Interviewer: The target is a peptidase A2 domain-containing protein, possibly just one domain of it, and the binder is a nanobody.

Target sequence: MAITFKYKSIKRPGGNIVKTPSIPITLHGNSEINIEVIALLDTGADLSVIPQDIAELLNIDLTGEKDKSRGIGGEVNIINTKISINLKKGHESYDFEIPVQVILGDGKIPVILGRKGFFDKFKITFDQANEKVSLKRHTRLNY

Starting design: QVQLQESGGGLVQPGGSLRLSCAASGTSFDFRSMGWYRQAPGKERELVASITKEGLSAYAESVEGRFTISRDNVKNTLYLQMNSLKPEDTAMYYCRDFAYDSWGQGTQVTVSS

Folding the sequences together gives this model.
């Protein structure tokens, strides 16, 4: 029915530990390369994001059309692409392709799952008090 | 200028093991991501294993569970531990640095029975 994950602890600069709604997913690259990562669920992100080093790890073609995105520190280069992912726990397993932005450069950012392609496939419940996130697949989105 | 030198290849029987090394020279081994590729005769060069600066690794399905990529940022060296070798692993193996788009000259691995 629903799959549930405990929040993941991360250590911030200054030594504070922060629990985040992050889930394990498998990213599938080209040439049958795959990797499990901990991805942050971010309701504020329109598109999912992966850093350049993860894209290189997956042998994703970074020679395609580049765009720019303006951030606090200036412009960053991005590549718009798609990536196949798997989300599983216990006997539940879901495979699908999502649009992503590859952020070019040396910045250390988490893998982020955004609204387009991911959130629209699940009913997602954030239970901050119990530090849990639950995902239930929507199977009747089209009539 | 960054130069990569592979070593550790050779002839081995099926089921055997080899450890490949890739020594980096130049300004710094503080590269972002690195990988091992292989190319069999008449085939395209394919990525076998990759690793980030922080040590996160990924593998092709054909080698997962048998090969282990690692790096030593103090010694500026990339490694590929190859276990349970099969004849289909026979290829020239190359190391690559993604940040500088640099390649080594390759080391031959031959697995024959």
């Amino acid at each position: 029915m629903a799959i549930t994950f405990k929040y993941k602890s991360i250590k911030r600069p200054g030594g504070n530990i922060v629990k985040t709604p992050s889930i394990p997913i498998t990213l599938h690259g080209n040439s049958e390369i795959n990797i499990e990562v901990i991805a942050l669920l971010d309701t504020g992100a329109d598109l999912s994001v992966i850093p350049q080093d993860i894209a290189e790890l997956l042998n994703i073609d970074l020679t395609g059309e580049k765009d720019k995105s303006r951030g606090i520190g200036g412009e960053v280069n991005i590549i718009n692409t798609k990536i196949s992912i798997n989300l599983k726990k216990g006997h539940e397993s879901y495979d699908f392709e999502i649009p992503v932005q590859v952020i070019l450069g040396d910045g250390k950012i988490p893998v982020i799952l955004g609204r387009k392609g991911f959130f629209d496939k699940f009913k997602i419940t954030f239970d901050q008090a119990n530090e849990k996130v639950s995902l239930k697949r929507h199977t009747r989105l089209n009539y | 200028q960054v130069q990569l030198q592979e070593s550790g290849g050779g002839l081995v029987q099926p089921g055997g093991s080899l450890r490949l090394s890739c020594a980096a020279s130049g300004t710094s081994f503080d590269f972002r991501s690195m990988g091992w590729y292989r190319q069999a005769p008449g085939k395209e060069r394919e990525l076998v294993a990759s690793i980030t600066k922080e040590g996160l690794s990924a593998y092709a399905e054909s080698v997962e569970g048998r090969f282990t990529i690692s790096r030593d940022n103090v010694k500026n060296t990339l490694y590929l531990q190859m276990n349970s070798l099969k004849p289909e692993d026979t290829a020239m193996y190359y190391c690559r640095d993604f940040a500088y788009d640099s390649w080594g000259q390759g080391t031959q691995v031959t697995v024959s029975s």

With each chain numbered sequentially, not by an antibody scheme, how does this design sit?

Designer: Every structure and outcome here is a computed prediction, with no laboratory measurement behind it. The nanobody lies against a target helix carrying Asp53, Glu56 and Leu57. Its Arg32, Ser33 and Phe98 meet Glu56, while its CDR2 loop gathers around Leu57 and reaches Ile35 on a strand. From the framework, Tyr37 hydrogen-bonds to target Asn59, and Leu47 rests on target Ile33 and Asn59.

Interviewer: What does p.Glu54Gln do in CDR2?

Designer: It is predicted to impair binding severely. Binder Glu54 forms a salt bridge with target Lys108, though it also lies near the like-charged Asp53. Glutamine removes the charge, and the variant has no reliable pose. That suggests the attraction outweighs the repulsion.

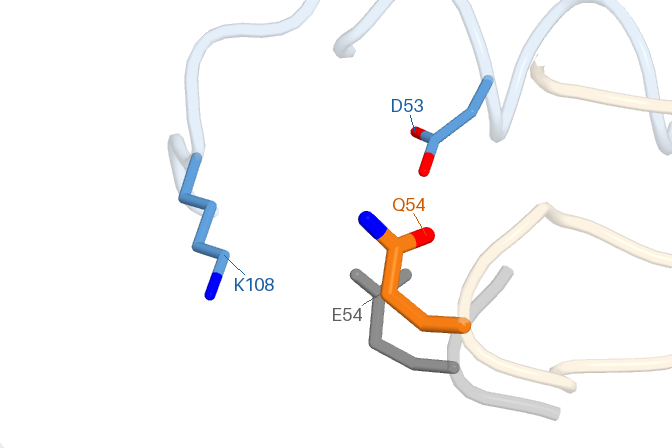
The p.Glu54Gln change near target Asp53 and Lys108, with the old side chain gray, the new one orange and target residues blue. In every panel, a dashed line is a polar contact in that particular model; the text goes by what most predictions agree on, which may be fewer bonds.

Interviewer: And p.Ala58His, further along CDR2?

Designer: The calculation strongly disfavors it. The binder's alanine fits against target Ile35 and Leu57, and with histidine no convincing complex emerges. A bulky, polar ring probably suits this close hydrophobic spot poorly.

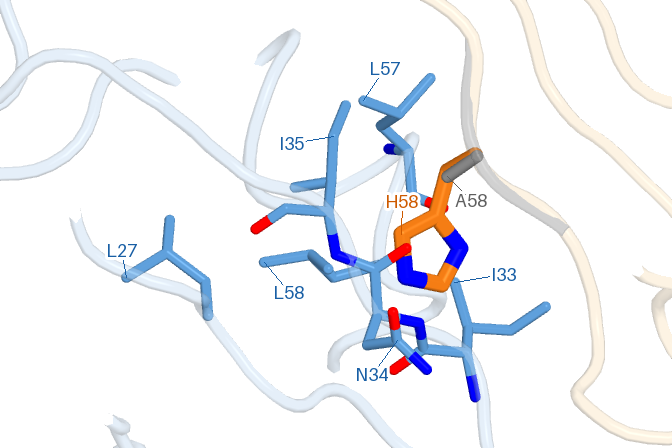
The p.Ala58His variant laid onto the earlier pose, near target Ile33, Ile35 and Leu57.

Interviewer: How about p.Ser33Thr in CDR1?

Designer: The predicted effect is positive, so this becomes the working design. Like serine, threonine hydrogen-bonds to target Glu56 and lies against it. The contacts don't explain the gain, although the added methyl group might steady the hydroxyl.

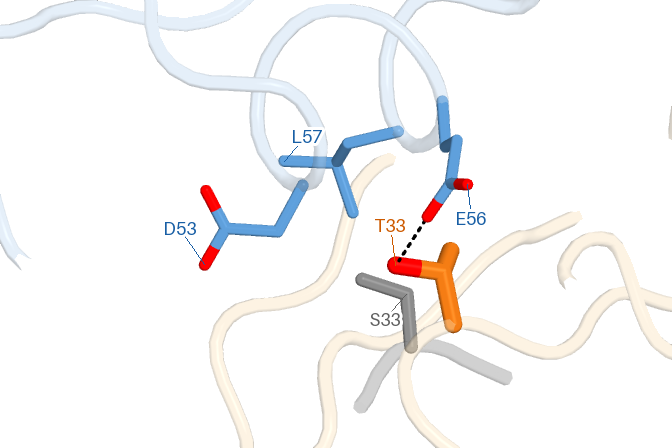
The p.Ser33Thr change beside target Asp53, Glu56 and Leu57.

Interviewer: What comes of p.Ser50Thr/p.Thr52Gly/p.Leu56Ala/p.Ala58Leu?

Designer: Together they are predicted to destabilize the complex greatly. All four original CDR2 residues touch target Leu57, and Ser50 also hydrogen-bonds to its backbone. The variant finds no dependable placement. Reshaping that whole cradle may spoil the fit, but no single change can be blamed.

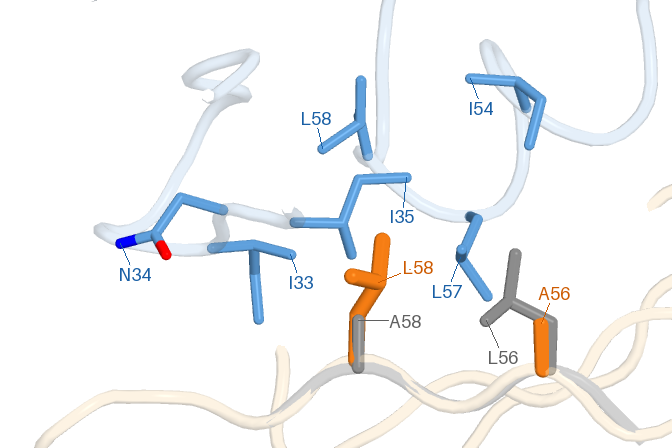
The p.Ala58Leu and p.Leu56Ala changes laid onto the earlier pose, near target Ile35, Ile54 and Leu57.

Interviewer: What about p.Thr52Asn by itself?

Designer: That is predicted to improve binding, and it joins the working design. The binder's threonine simply rests on target Asp53 and Leu57. Asparagine keeps the Leu57 contact and hydrogen-bonds to Asp53. An amide is a good donor to a carboxylate, which plausibly accounts for the gain.

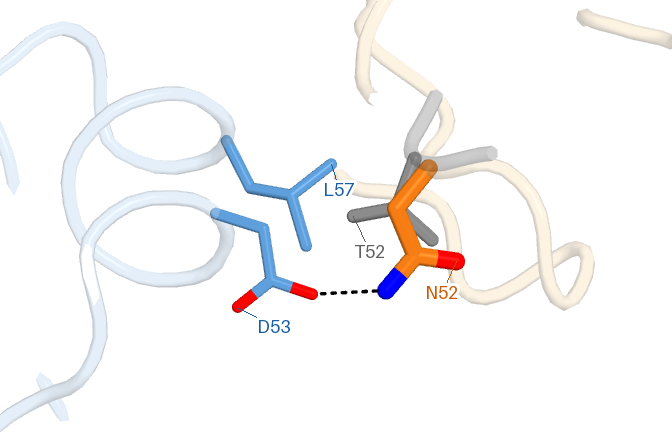
The p.Thr52Asn change with target Asp53 and Leu57.

Interviewer: Where does p.Ser50Gly/p.Asn52Ser/p.Tyr59Val/p.Phe98Gln lead?

Designer: To a strongly negative predicted effect. Binder positions 50 and 52 lose their hydrogen bonds to the target's Leu57 backbone and Asp53, and Gln98 only grazes the Glu56 that phenylalanine lay against. Binder position 59 is marginal either way. Framework contacts shift around target Glu32, with Ala60 and Ser62 engaging it, but that apparently cannot make up for a looser hold on the helix.

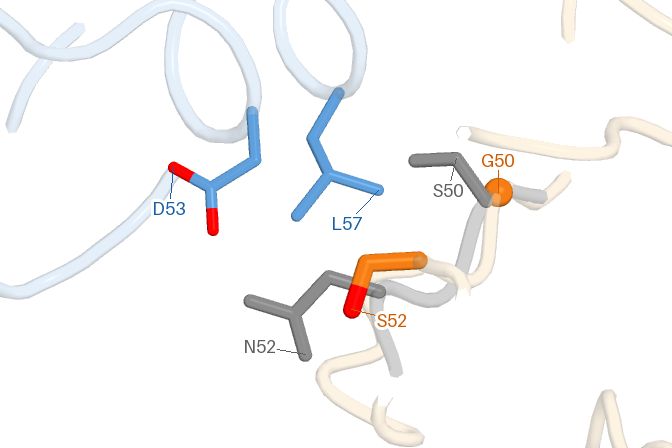
The p.Asn52Ser and p.Ser50Gly changes beside target Asp53 and Leu57.

Interviewer: What happens with p.Arg32Ser in CDR1?

Designer: The predicted effect is neutral, and arginine stays. It forms salt bridges with target Glu56 and Asp106, whereas serine makes no lasting contact. Exposed salt bridges often yield little net benefit because water competes for the charges, which may apply here.

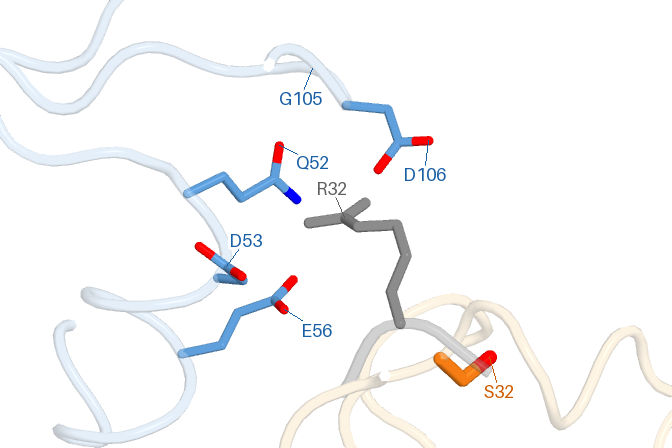
The p.Arg32Ser change near target Gln52, Glu56 and Asp106.

Interviewer: And p.Arg96Tyr in CDR3?

Designer: The calculation neither favors nor disfavors it, so it isn't kept. The binder's arginine only brushes target Asn59, and tyrosine has no steady partner. There seems little to lose at this edge.

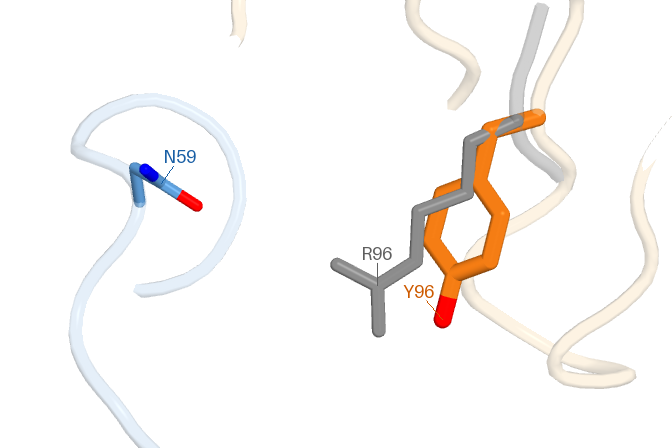
The p.Arg96Tyr change near target Asn59.

Interviewer: How does p.Lys53Ser in CDR2 fare?

Designer: It is predicted to destabilize the complex sharply. Binder Lys53 has no persistent contact with the target, yet the serine variant lacks a trustworthy pose. The contacts offer no explanation.

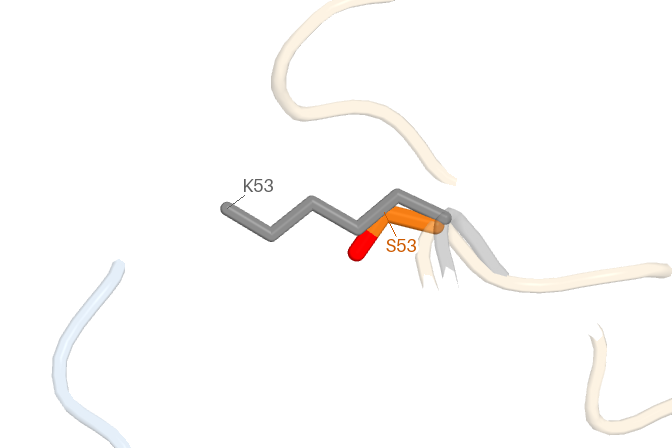
The p.Lys53Ser variant laid onto the earlier pose, with no target residue close enough to draw.

Interviewer: Then p.Thr33Ile/p.Asn52Gly/p.Leu56Thr/p.Phe98Asp?

Designer: That set is heavily disfavored by the calculation, and no clear pose remains. It removes the binder groups that hydrogen-bond to target Glu56 and Asp53, shortens a leucine touching Leu57, and puts an acid where phenylalanine met Glu56. Any of these could contribute.

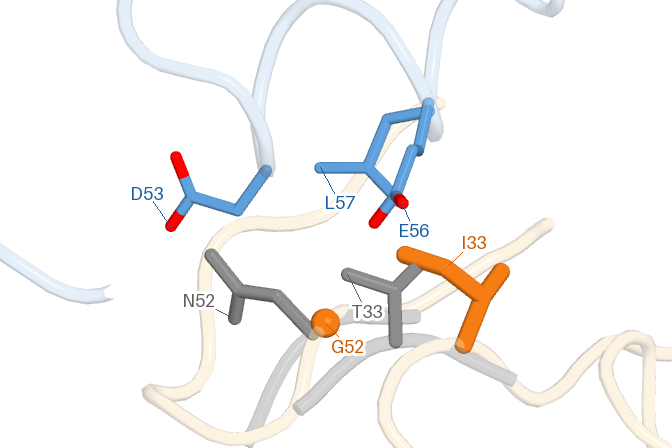
The p.Thr33Ile and p.Asn52Gly changes with target Asp53, Glu56 and Leu57.

Interviewer: What of p.Thr33Asp alone?

Designer: Binding is predicted to be badly impaired. Binder Thr33 hydrogen-bonds to target Glu56, as serine did, while the aspartate variant settles nowhere with confidence. A carboxylate normally cannot donate that bond and would probably repel the glutamate.

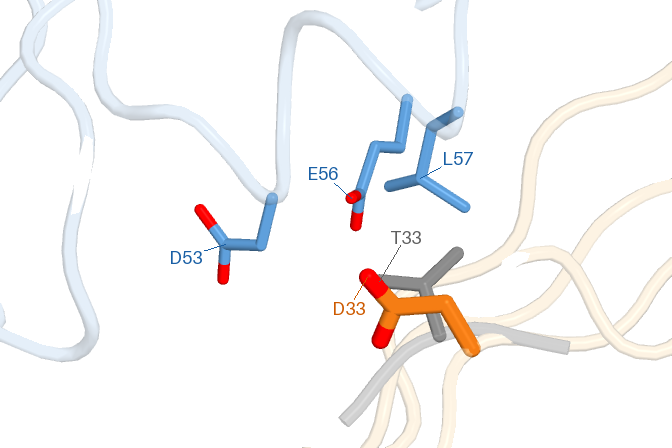
The p.Thr33Asp change beside target Asp53, Glu56 and Leu57.

Interviewer: How does p.Ser50Thr/p.Ile51Phe/p.Asn52Ile/p.Phe98Tyr turn out?

Designer: The predicted effect is very negative, with no credible docking. Isoleucine cannot replace the hydrogen bond from binder Asn52 to target Asp53. The other changes add bulk where the binder meets Leu57, only lightly in Ile51's case, and Glu56. Crowding is possible, but the causes can't be separated.

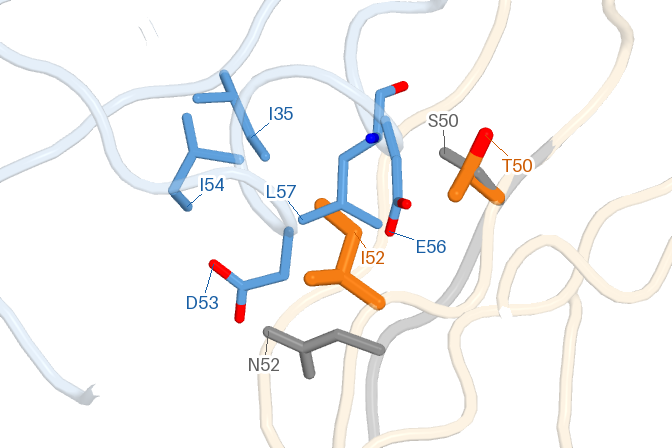
The p.Asn52Ile and p.Ser50Thr changes laid onto the earlier pose, near target Asp53, Glu56 and Leu57.

Interviewer: And p.Ser28Thr/p.Lys53Ser/p.Ser57Thr/p.Ala99Lys?

Designer: These are predicted to stabilize the complex, and all four enter the working design. In CDR3, Lys99 forms a salt bridge with target Asp106, where alanine had no steady contact. Binder positions 28 and 53 stay off the target, and 57 still just skims Ile35. The bridge is a plausible cause, but no variant isolates it. Notice that p.Lys53Ser, so disfavored alone, is accommodated in this company.

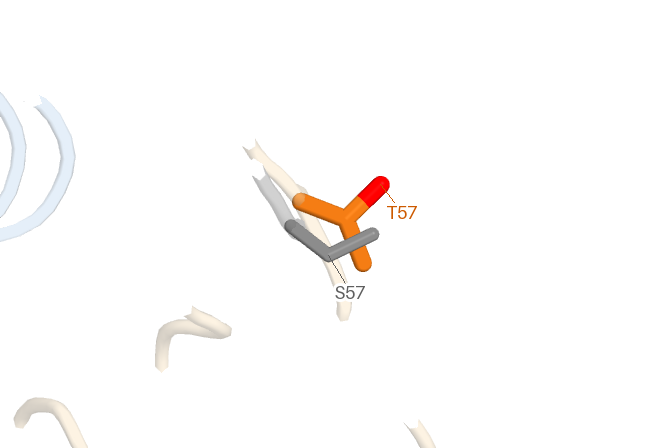
The p.Ser57Thr change, with no target residue close enough to draw.

Interviewer: What does p.Arg32Ser do in this new background?

Designer: Predicted binding is essentially unchanged, and the working design keeps arginine. Serine gives up the salt bridges to target Glu56 and Asp106, along with packing against Asp53 and Glu56. Again, these contacts look dispensable.

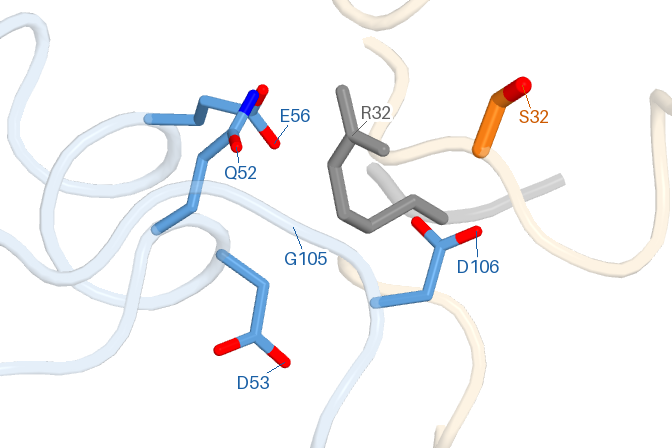
The p.Arg32Ser change near target Asp53, Glu56 and Asp106.

Interviewer: What about p.Ser53Ala/p.Leu56Tyr/p.Tyr59Gln/p.Phe98Tyr?

Designer: The calculation disfavors it by a wide margin. Binder Tyr56 lies on target Ile35, where leucine lay on Leu57, and Lys99 loses its bridge to target Asp106. Binder Tyr98 still meets Glu56, and contacts at binder positions 53 and 59 remain absent or faint. The two lost contacts may matter, though neither is tested alone.

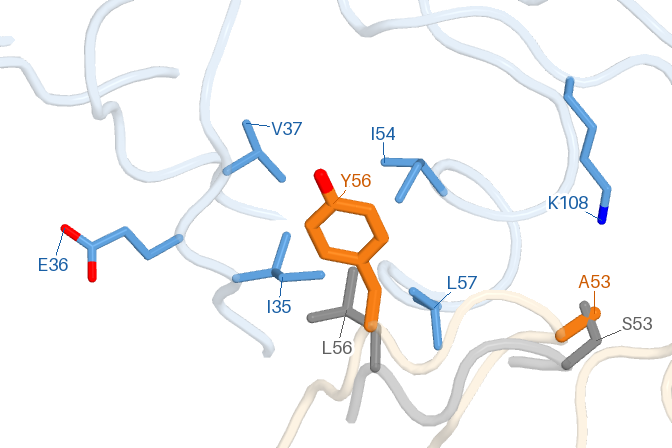
The p.Leu56Tyr and p.Ser53Ala changes near target Ile35, Leu57 and Lys108.

Interviewer: How is p.Asn52Trp received?

Designer: It is predicted to weaken the complex drastically. The binder's asparagine nestles against target Asp53 and Leu57, hydrogen-bonding to the former. Tryptophan leaves the pose unresolved, probably because its large ring cannot fit against the helix in the same way.

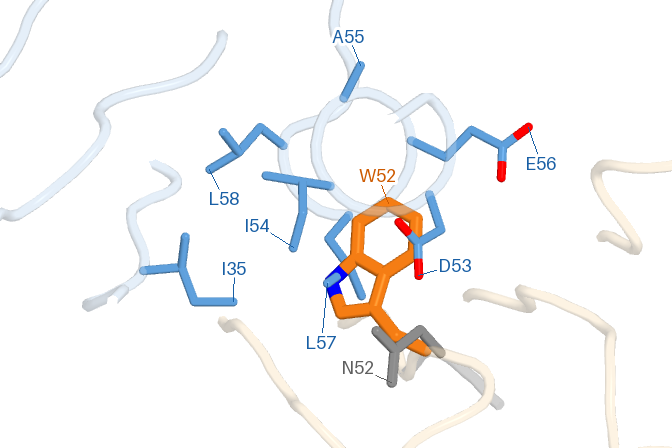
The p.Asn52Trp variant laid onto the earlier pose, near target Asp53, Glu56 and Leu57.

Interviewer: And p.Thr33Leu/p.Ser50Asp/p.Ser53Ala/p.Arg96Asp?

Designer: A large loss of binding is predicted, with no firm pose. The binder gives up the hydroxyls that bond to target Glu56 and the Leu57 backbone, and gains negative charge facing an already acidic surface. Both could hurt, but their shares are unknown.

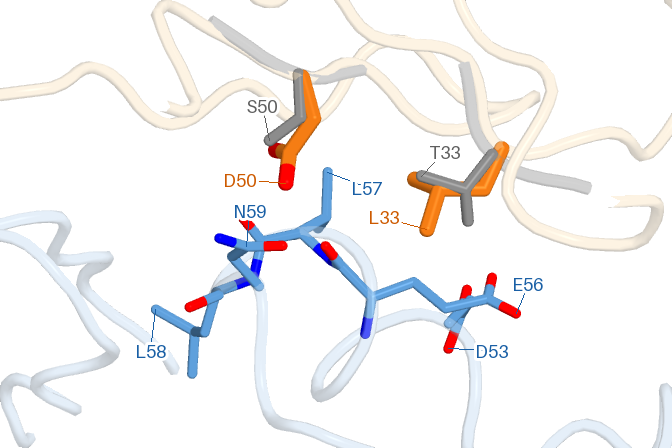
The p.Thr33Leu and p.Ser50Asp changes laid onto the earlier pose, near target Glu56, Leu57 and Asn59.

Interviewer: What does p.Arg32Asn bring?

Designer: No appreciable predicted effect, so it isn't adopted. Asparagine holds none of arginine's contacts with target Asp53, Glu56 or Asp106, and binder Thr33 no longer rests on Leu57. As with serine, the interface seems to manage without them.

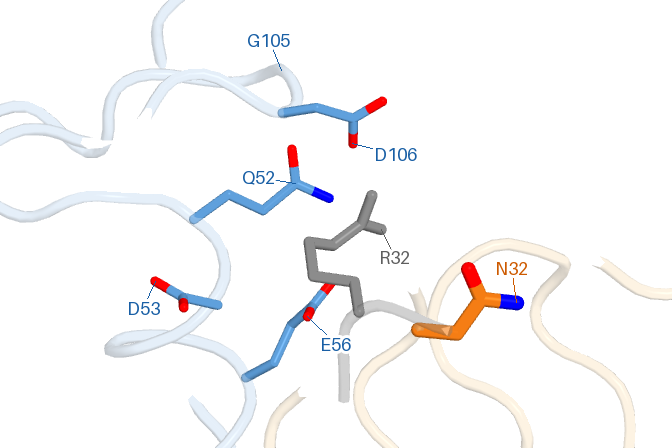
The p.Arg32Asn change near target Asp53, Glu56 and Asp106.

Interviewer: Which design comes out best overall?

Designer: The one carrying p.Ser28Thr/p.Ser33Thr/p.Thr52Asn/p.Lys53Ser/p.Ser57Thr/p.Ala99Lys. The calculation favors it far above the start, although its modelled interface is only moderately confident.

Final design: QVQLQESGGGLVQPGGSLRLSCAASGTTFDFRTMGWYRQAPGKERELVASINSEGLTAYAESVEGRFTISRDNVKNTLYLQMNSLKPEDTAMYYCRDFKYDSWGQGTQVTVSS

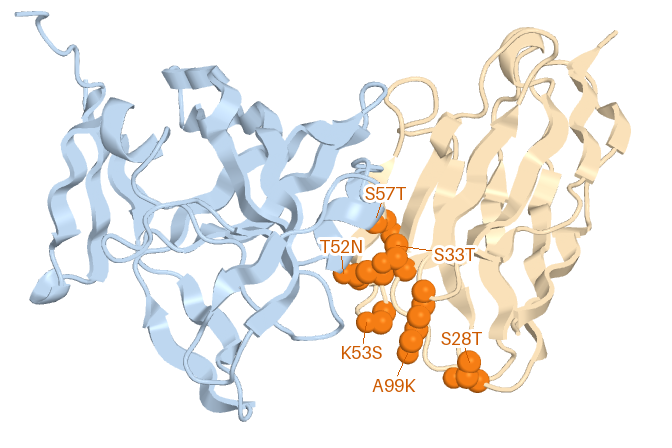
The whole final complex, with the target pale blue, the binder pale orange and side chains that differ from the start as orange spheres.

Interviewer: So what does this target want from a binder?

Designer: The predictions favor a close fit around its helix, with compact hydrogen-bond donors facing the acids: threonine at binder position 33 for target Glu56, and asparagine at 52 for Asp53. Around target Leu57 they favor a small Ala58, alongside Ser50 and Leu56. Those last two, like Phe98 against Glu56, are changed only in groups, so their individual importance is less certain. The framework contacts from Tyr37 and Leu47 persist but are untested.

Among charges, the predictions favor keeping binder Glu54 opposite target Lys108, and possibly adding Lys99 opposite Asp106. Binder Arg32 appears replaceable despite its salt bridges, as does Arg96. What they disfavor is an acid at binder position 33, bulky rings at 52 or 58, and sweeping changes that strip away the hydrogen bonds to the helix.